Student: The target is the sulfurtransferase complex subunit TusB, from Candidatus Lokiarchaeota: MQEKKKIVYLYGFSHTNDAKFDILFEIIQEHSQLNIDMIIIFLHDGVIGTSKRTLTTEKLRNLLNLPISVYALIPDIKARGMDPKTLNDKVKGIGYDQLVDVLVESEKIVSWM

The starting antibody Fv, numbered sequentially along each chain: VH: QVQLVQSGAEVKKPGASVKVSCKASGYSIRLFDLSWVRQAPGQGLEWMGVIRAGESTHYAQKLQGRVTMTTDTSTSTAYMELRSLRSDDTAVYYCARDVNFNANVWGQGTTVTVSS VL: DIQMTQSPSSLSASVGDRVTITCRASEDDDIEVSWYQQKPGKAPKLLIYANKYLWTGVPSRFSGSGSGTDFTLTISSLQPEDFATYYCQQNRLPLTFGQGTKLEIK

Modelled complex:
């Protein structure tokens, strides 16, 4: 039985960079209507704004409402003084071992860093 | 092609435990959340909890302390164990693959009967 | 915890009718709603996610709307196969379903 295709987006920019985030959103939205499993991993500055302690931007809120899996890299969260326990409910914290697993199993990896 | 196949029906006495399995195929179980939902006879759907990728769990408050959700990635199988069974735990138990809290693929259901 | 109240609890309608089912959340915690259809003896099926988006393969006669605490599912022209029970579900942990709306075809 052949597994469903998986595409992983690594996103490392602050969400206030509207042009890059807007393009990502449009690509993800279009692909979420296909038979493709979509995964976004926030890392570097991309983890900023994923805490439920901060006001979630409209753009991030819209992305998080798509039927996609969203991760944030815990080491990058901690390096920025954030608490992984306060992550938005729709964002899953992962470590390096889980990051490697996702990358190894994915058919396509698209890096926005 | 994504499919969830659950273990067969169970009959239990009050105070016992039940462990329902949910075998996933067509996707990598470790990359997606899997939720459990139950439905008592003639009643609505009741969310029981979710085991998230990375194996963190969140349970409905009324089940906290009685339920354990796990995965075995080597067999691509999720498990839900409910302990200290009561007659009002009689229900059909479903597993479902969650994508951002949307249950887009469901198992066929497992009937658990707890005789009082 | 956020409670979801569906109305009506049951509804009778004829083929071709426009049907509207509502859900109200007990609080506005930036929630969004999914809608599910369940036929007797079957697992639920996802119809609508994030208040208004159709899931793949769902007929266009289904639509969703709402924000804040008030959400609706609409069937624009009821078909015989739409006889089922409908559930809303809100998306904040712990997730909760509405109590369901049984739709009966006259």
């Amino acid at each position: 039985m052949q597994e469903k295709k998986k595409i992983v987006y690594l996103y490392g920019f602050s969400h206030t960079n509207d042009a890059k985030f807007d393009i990502l959103f449009e690509i993800i939205q279009e692909h979420s209507q296909l038979n493709i499993d979509m995964i976004i991993i926030f890392l570097h500055d991309g983890v900023i704004g994923t805490s439920k302690r901060t006001l979630t931007t409209e753009k991030l809120r819209n992305l998080l409402n798509l039927p996609i899996s969203v991760y944030a890299l815990i080491p990058d969260i901690k390096a920025r003084g954030m608490d992984p326990k306060t992550l938005n409910d729709k964002v899953k914290g992962i470590g390096y071992d889980q990051l490697v697993d996702v990358l190894v199993e994915s058919e396509k990896i698209v890096s926005w860093m | 092609q994504v499919q969830l196949v659950q273990s067969g029906a169970e009959v239990k006495k009050p105070g016992a435990s039940v462990k329902v399995s949910c075998k996933a195929s067509g996707y990598s179980i470790r990359l997606f959340d899997l939720s459990w939902v139950r439905q008592a006879p003639g009643q609505g759907l009741e969310w029981m909890g979710v085991i998230r990728a990375g194996e963190s769990t969140h349970y409905a408050q009324k089940l906290q302390g009685r339920v354990t959700m796990t995965t075995d990635t080597s067999t691509s199988t999720a498990y839900m164990e409910l302990r200290s069974l009561r007659s009002d735990d009689t229900a059909v138990y479903y597993c479902a693959r969650d994508v951002n809290f949307n249950a887009n693929v469901w198992g066929q259901g497992t009937t658990v009967t707890v005789s009082s | 915890d956020i409670q979801m109240t569906q109305s009506p609890s049951s509804l009778s309608a004829s083929v071709g009718d426009r049907v509207t089912i509502t859900c109200r959340a007990s609080e506005d915690d930036d929630i969004e709603v999914s809608w599910y259809q369940q036929k007797p003896g079957k697992a639920p099926k996802l119809l609508i996610y994030a208040n208004k988006y159709l899931w793949t393969g769902v007929p266009s006669r289904f639509s969703g709307s709402g924000s804040g605490t008030d959400f609706t599912l609409t069937i624009s022209s009821l078909q015989p196969e739409d006889f089922a029970t409908y559930y809303c579900q809100q998306n904040r942990l712990p997730l909760t379903f509405g109590q369901g709306t049984k739709l009966e075809i006259k």

Every structure and binding effect here is computed from a prediction of the interface, not measured.

Do VH S28T and VL Y49F undermine what the starting design does well?

Tutor: Yes, predicted binding falls sharply. VH Ser28 in CDR-H1 hydrogen-bonds to target Glu105, while framework VL Tyr49 hydrogen-bonds to target Gln33 and rests against Pro67. Phenylalanine lacks that hydroxyl, but the candidate has no reliable pose, so blame is unclear.

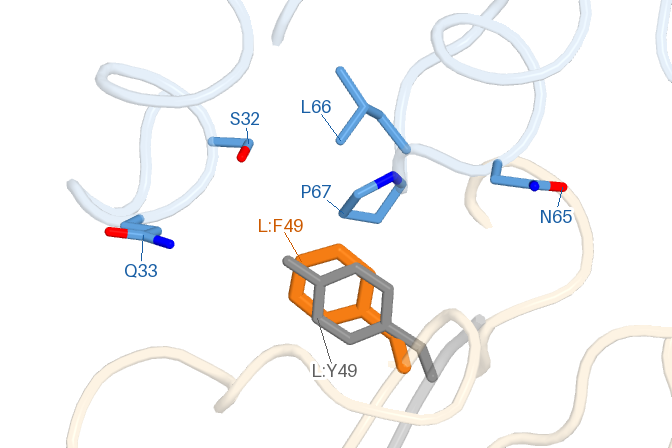
VL Y49F near target Gln33 and Pro67, with the old side chain gray, the new orange and target residues blue. Here and below, any dashes link polar atoms that lie close in one sampled model; a bond that most other predictions lack is treated as absent in the text.

Student: What do VH R30Y and VH N100T do to affinity?

Tutor: They are predicted to reduce it. VH Arg30 forms a salt bridge with target Glu105, which tyrosine cannot replace. VH Asn100 in CDR-H3 hydrogen-bonds to the target backbone at Leu64 and Leu66. The new contacts are too uncertain to read.

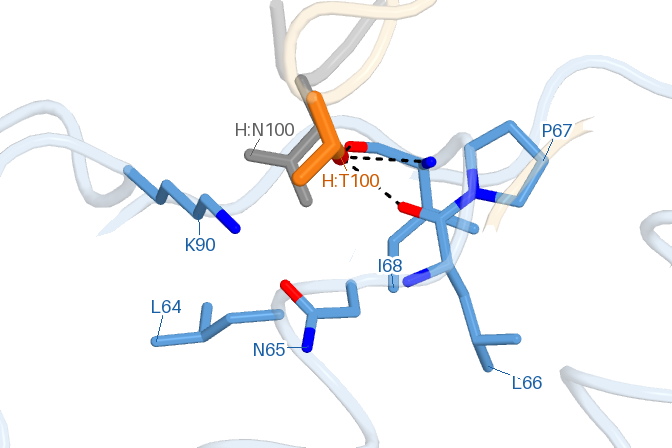
VH N100T near target Leu64, Leu66 and Lys90.

Student: Suppose we swap in VH N102I. Is that an upgrade?

Tutor: More of a wash, as modelled. Isoleucine packs against target Pro67, which asparagine only grazes, but VH Gly26 loses its backbone hydrogen bond to target Lys4. The baseline stays.

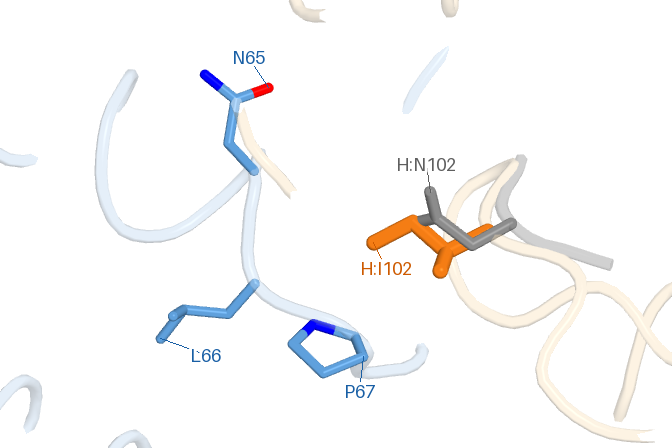
VH N102I beside target Pro67.

Student: Do VH N100G and VL D30Y undermine the baseline?

Tutor: No, they build on it in the prediction, and both carry forward. VH Gly100 trades the asparagine's contacts for a backbone-to-backbone hydrogen bond with target Ile68, perhaps because glycine lets the loop approach closely. VL Tyr30 in CDR-L1 lies against target Arg61, which aspartate hardly reaches. VL Tyr49 loses its bond to target Gln33. Either mutation could drive the gain.

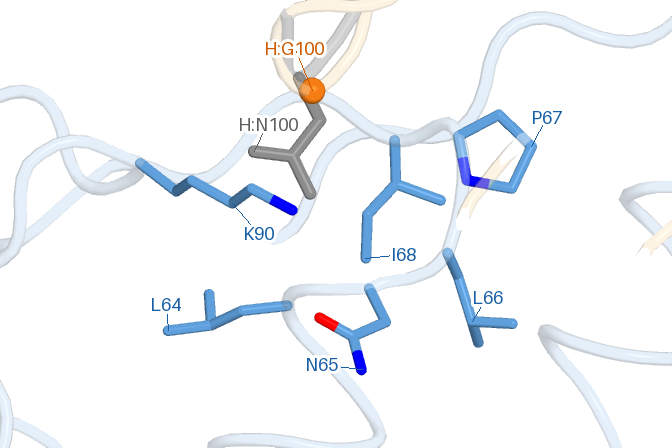
VH N100G near target Leu66 and Ile68.

Student: How do VH V99S and VL L93I affect affinity?

Tutor: Computed affinity drops steeply, with no dependable pose. VH Val99 packs against target Pro67 and Ile68, nonpolar partners that probably suit serine poorly. VL Leu93 in CDR-L3 meets target Asp89 through packing and a backbone hydrogen bond, which isoleucine's branching might disturb.

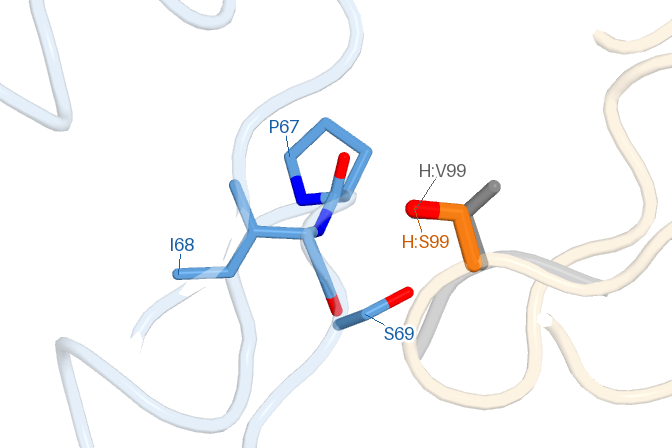
VH V99S near target Pro67 and Ile68.

Student: Would VH V99M with VL L93Y be an upgrade?

Tutor: No, a predicted downgrade. VL Tyr93 keeps both contacts with target Asp89, but VH Met99 finds no stable partner. The pose shifts, gaining contact with target Gln98 while losing hydrogen bonds to Lys4 and Glu105. Valine's compact, nonpolar shape may matter, though neither candidate isolates it.

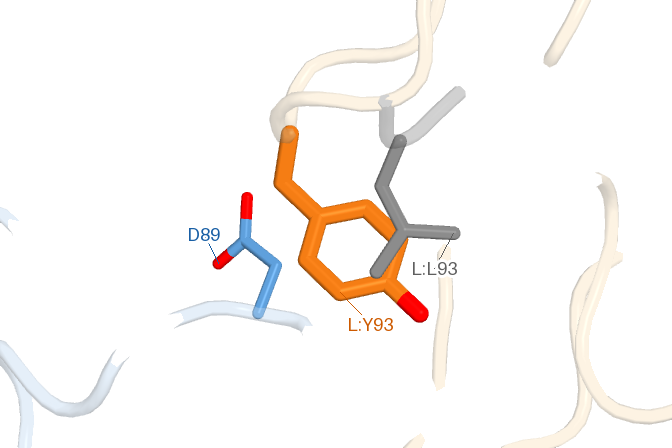
VL L93Y beside target Asp89.

Student: Does VH R52W undermine the baseline?

Tutor: Yes, severely, by prediction. VH Arg52 in CDR-H2 hydrogen-bonds to the backbone of target Asp89 and packs on Lys92. Tryptophan keeps Lys92, adds Tyr71 and bonds to the Gly93 backbone instead. Elsewhere, the salt bridge to target Glu105 and the backbone bond to Lys4 disappear, so the bulky ring may unsettle neighboring CDR-H1.

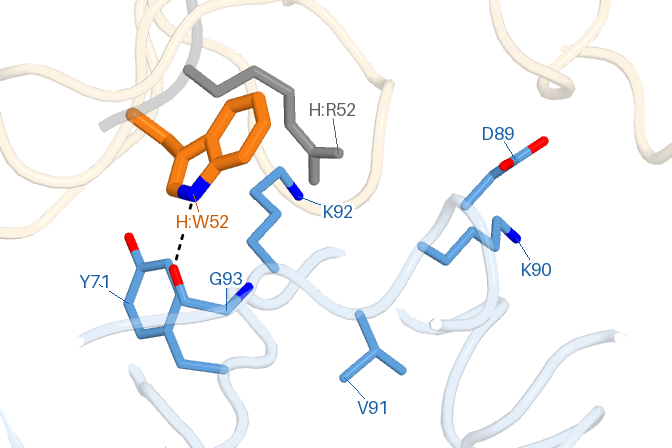
VH R52W among target Tyr71, Asp89, Lys92 and Gly93.

Student: What happens to affinity with VL Y49W and VL T56V?

Tutor: It is expected to fall. VL Trp49 touches target Leu66 as well as Pro67. In CDR-L2, VL Val56 packs against target Gln33, whereas threonine just brushes Ser32. These added contacts don't explain the decline.

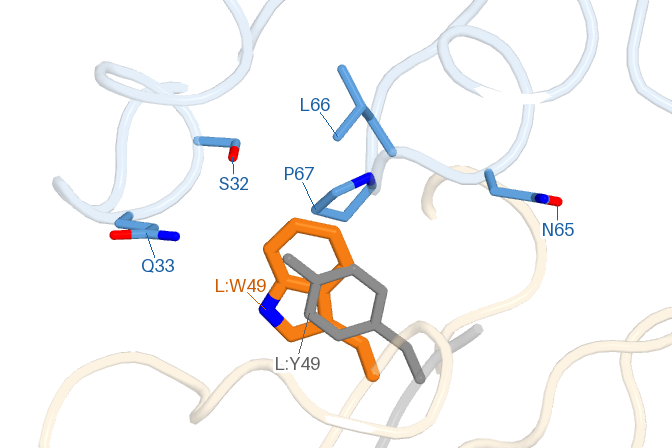
VL Y49W near target Leu66 and Pro67.

Student: Suppose we use VH L31P and VL Y30V. An upgrade?

Tutor: No, a large modelled downgrade, without a trustworthy pose. VH Leu31 packs on target Lys6 and Val102 and makes a backbone hydrogen bond with Tyr71. Proline constrains the loop and lacks a backbone NH, while VL Val30 offers target Arg61 less surface than tyrosine. Either could hurt.

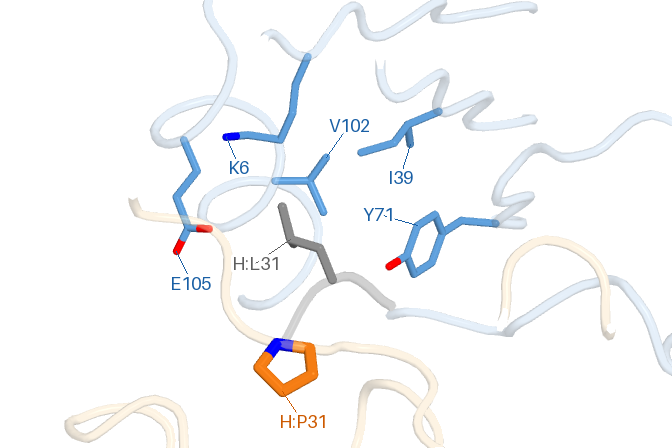
VH L31P, laid onto the baseline's pose, near target Lys6, Tyr71 and Val102.

Student: Do VH S28G and VH L31G undermine the baseline?

Tutor: Yes, predicted binding is far weaker and the pose is unresolved. The glycines remove the hydroxyl that bonds to target Glu105 and the side chain that sits against Lys6 and Val102. They may also leave CDR-H1 too flexible.

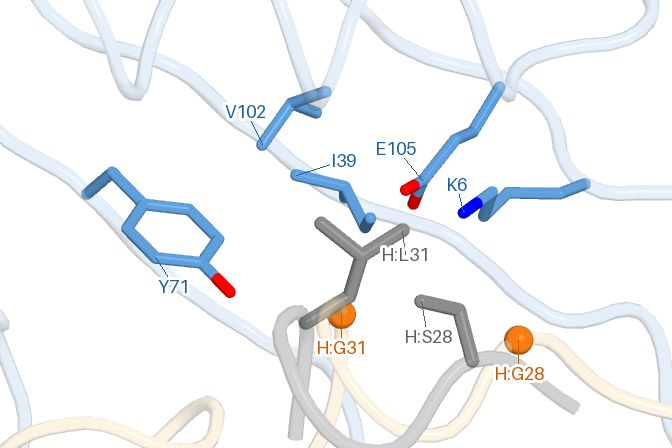
VH L31G and VH S28G near target Lys6, Val102 and Glu105.

Student: What do VH S28A and VL R92N do to affinity?

Tutor: They lower it, as computed. VH Ala28 cannot make serine's hydrogen bond and scarcely reaches target Glu105. VL Arg92 salt-bridges to target Asp89, despite the like charge of target Arg53 nearby, whereas asparagine holds no lasting contact. The backbone bond to target Lys4 goes too. Loosening the hold on two acidic residues plausibly explains the drop.

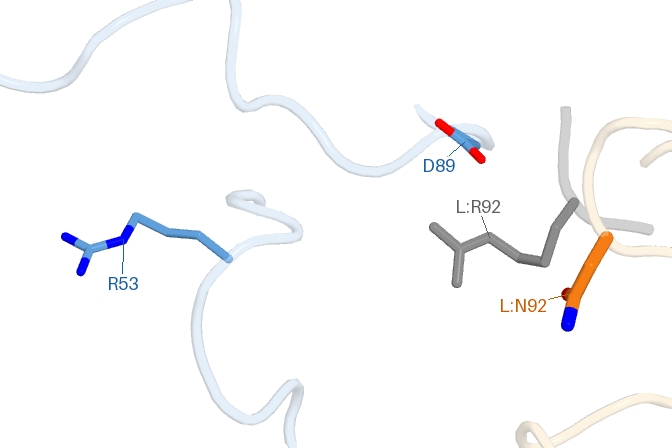
VL R92N near target Arg53 and Asp89.

Student: Would swapping in VH F32M and VL L93V be an upgrade?

Tutor: No, a steep predicted downgrade, with no clear pose. VH Phe32 in CDR-H1 lies against target Asp37, Ile39 and Ser69, where flexible methionine may replace a flat ring poorly. Valine is also shorter than the leucine that meets target Asp89.

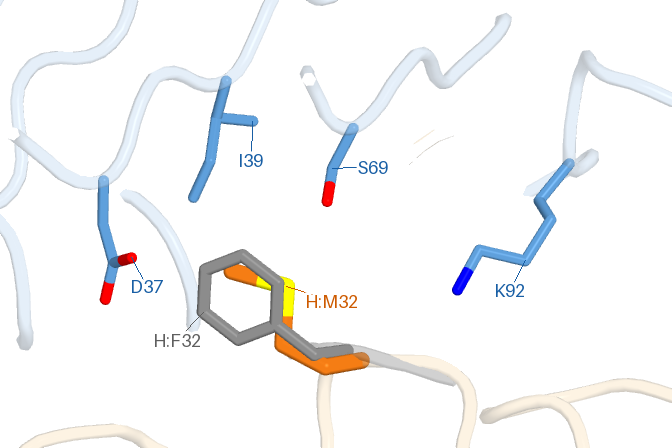
VH F32M near target Asp37, Ile39 and Ser69.

Student: Does VH G54T undermine the baseline?

Tutor: No, it improves predicted binding and joins the baseline. Glycine at this CDR-H2 position has no consistent contact, while threonine packs against target Lys92, probably a good fit for a small side chain. VH Leu31 also gains contact with target Ile39, and VL Tyr49 with target Leu66.

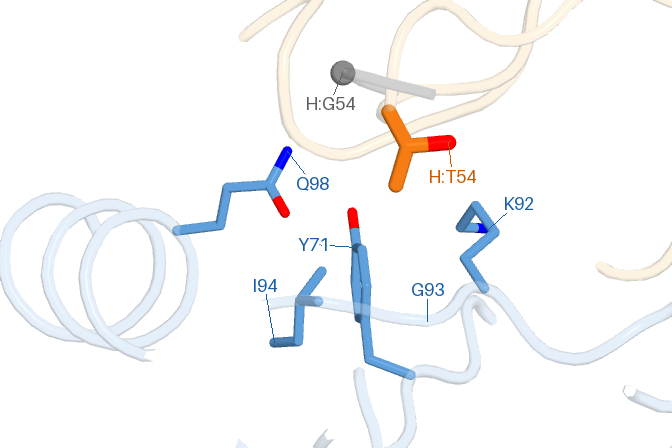
VH G54T near target Tyr71 and Lys92.

Student: How does affinity respond to VH R30K and VL E32A?

Tutor: It rises greatly in the prediction, and both are kept. VH Arg30 bridges to target Asp101 and Glu105, while lysine retains only Glu105. VL Ala32 in CDR-L1 still packs on target Asn65 but gives up glutamate's hydrogen bond. New hydrogen bonds join VH Asn102 to the target's Asn65 backbone and VL Tyr49 to target Gln29. Trimming the glutamate may let the Fv settle better, but the credit can't be divided.

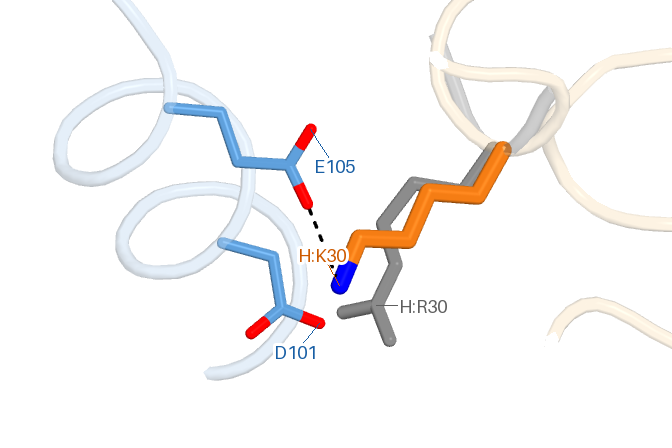
VH R30K near target Asp101 and Glu105.

Student: Suppose we add VH F32Y. Is that an upgrade?

Tutor: No, a modelled downgrade. Tyrosine hydrogen-bonds to target Asp37 and reaches Lys6 but leaves Ile39. The start of VH gains contacts with target Met1 and Glu3, while backbone bonds to Lys4 and Ser69 vanish. The hydroxyl may pull the ring from its nonpolar seat.

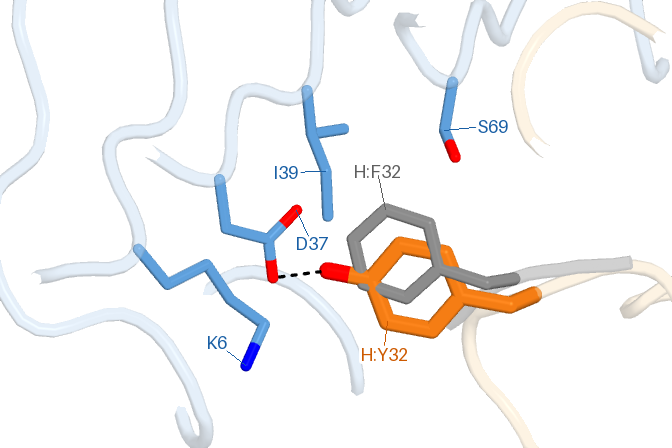
VH F32Y among target Lys6, Asp37, Ile39 and Ser69.

Student: Which design comes out best?

Tutor: The one carrying VH R30K, G54T and N100G with VL D30Y and E32A. It has a confidently modelled interface and is predicted to bind far better than the start: VH: QVQLVQSGAEVKKPGASVKVSCKASGYSIKLFDLSWVRQAPGQGLEWMGVIRATESTHYAQKLQGRVTMTTDTSTSTAYMELRSLRSDDTAVYYCARDVGFNANVWGQGTTVTVSS VL: DIQMTQSPSSLSASVGDRVTITCRASEDDYIAVSWYQQKPGKAPKLLIYANKYLWTGVPSRFSGSGSGTDFTLTISSLQPEDFATYYCQQNRLPLTFGQGTKLEIK

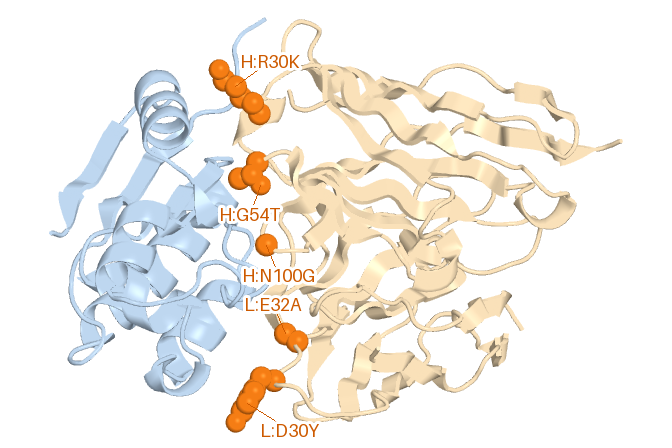
The final complex, with the target pale blue, the binder pale orange and side chains that differ from the start as orange spheres.

Student: What does this target want from a binder?

Tutor: The predictions favor positive side chains facing its acidic residues: VH Lys30 at target Glu105, helped by VH Ser28, then VH Arg97 at target Asp37 and VL Arg92 at target Asp89. Around target Lys92, they favor VH Arg52 and a small VH Thr54, with VH Asp33 supplying the opposite charge.

Nonpolar packing comes from VH Leu31 on target Val102, VH Phe32 on target Ile39, and VH Val99 and VL Tyr49 on target Pro67. The favored design also has glycine at VH 100 against the target backbone, alanine at VL 32 beside target Asn65, and an aromatic ring at VL 30 on target Arg61.

The clearest things to avoid are tryptophan at VH 52 and tyrosine at VH 32, each predicted to weaken binding despite making new contacts. Replacing VH Ser28, Leu31 or Val99, or VL Tyr49, Arg92 or Leu93, also looks unfavorable, though that evidence comes only from paired mutations.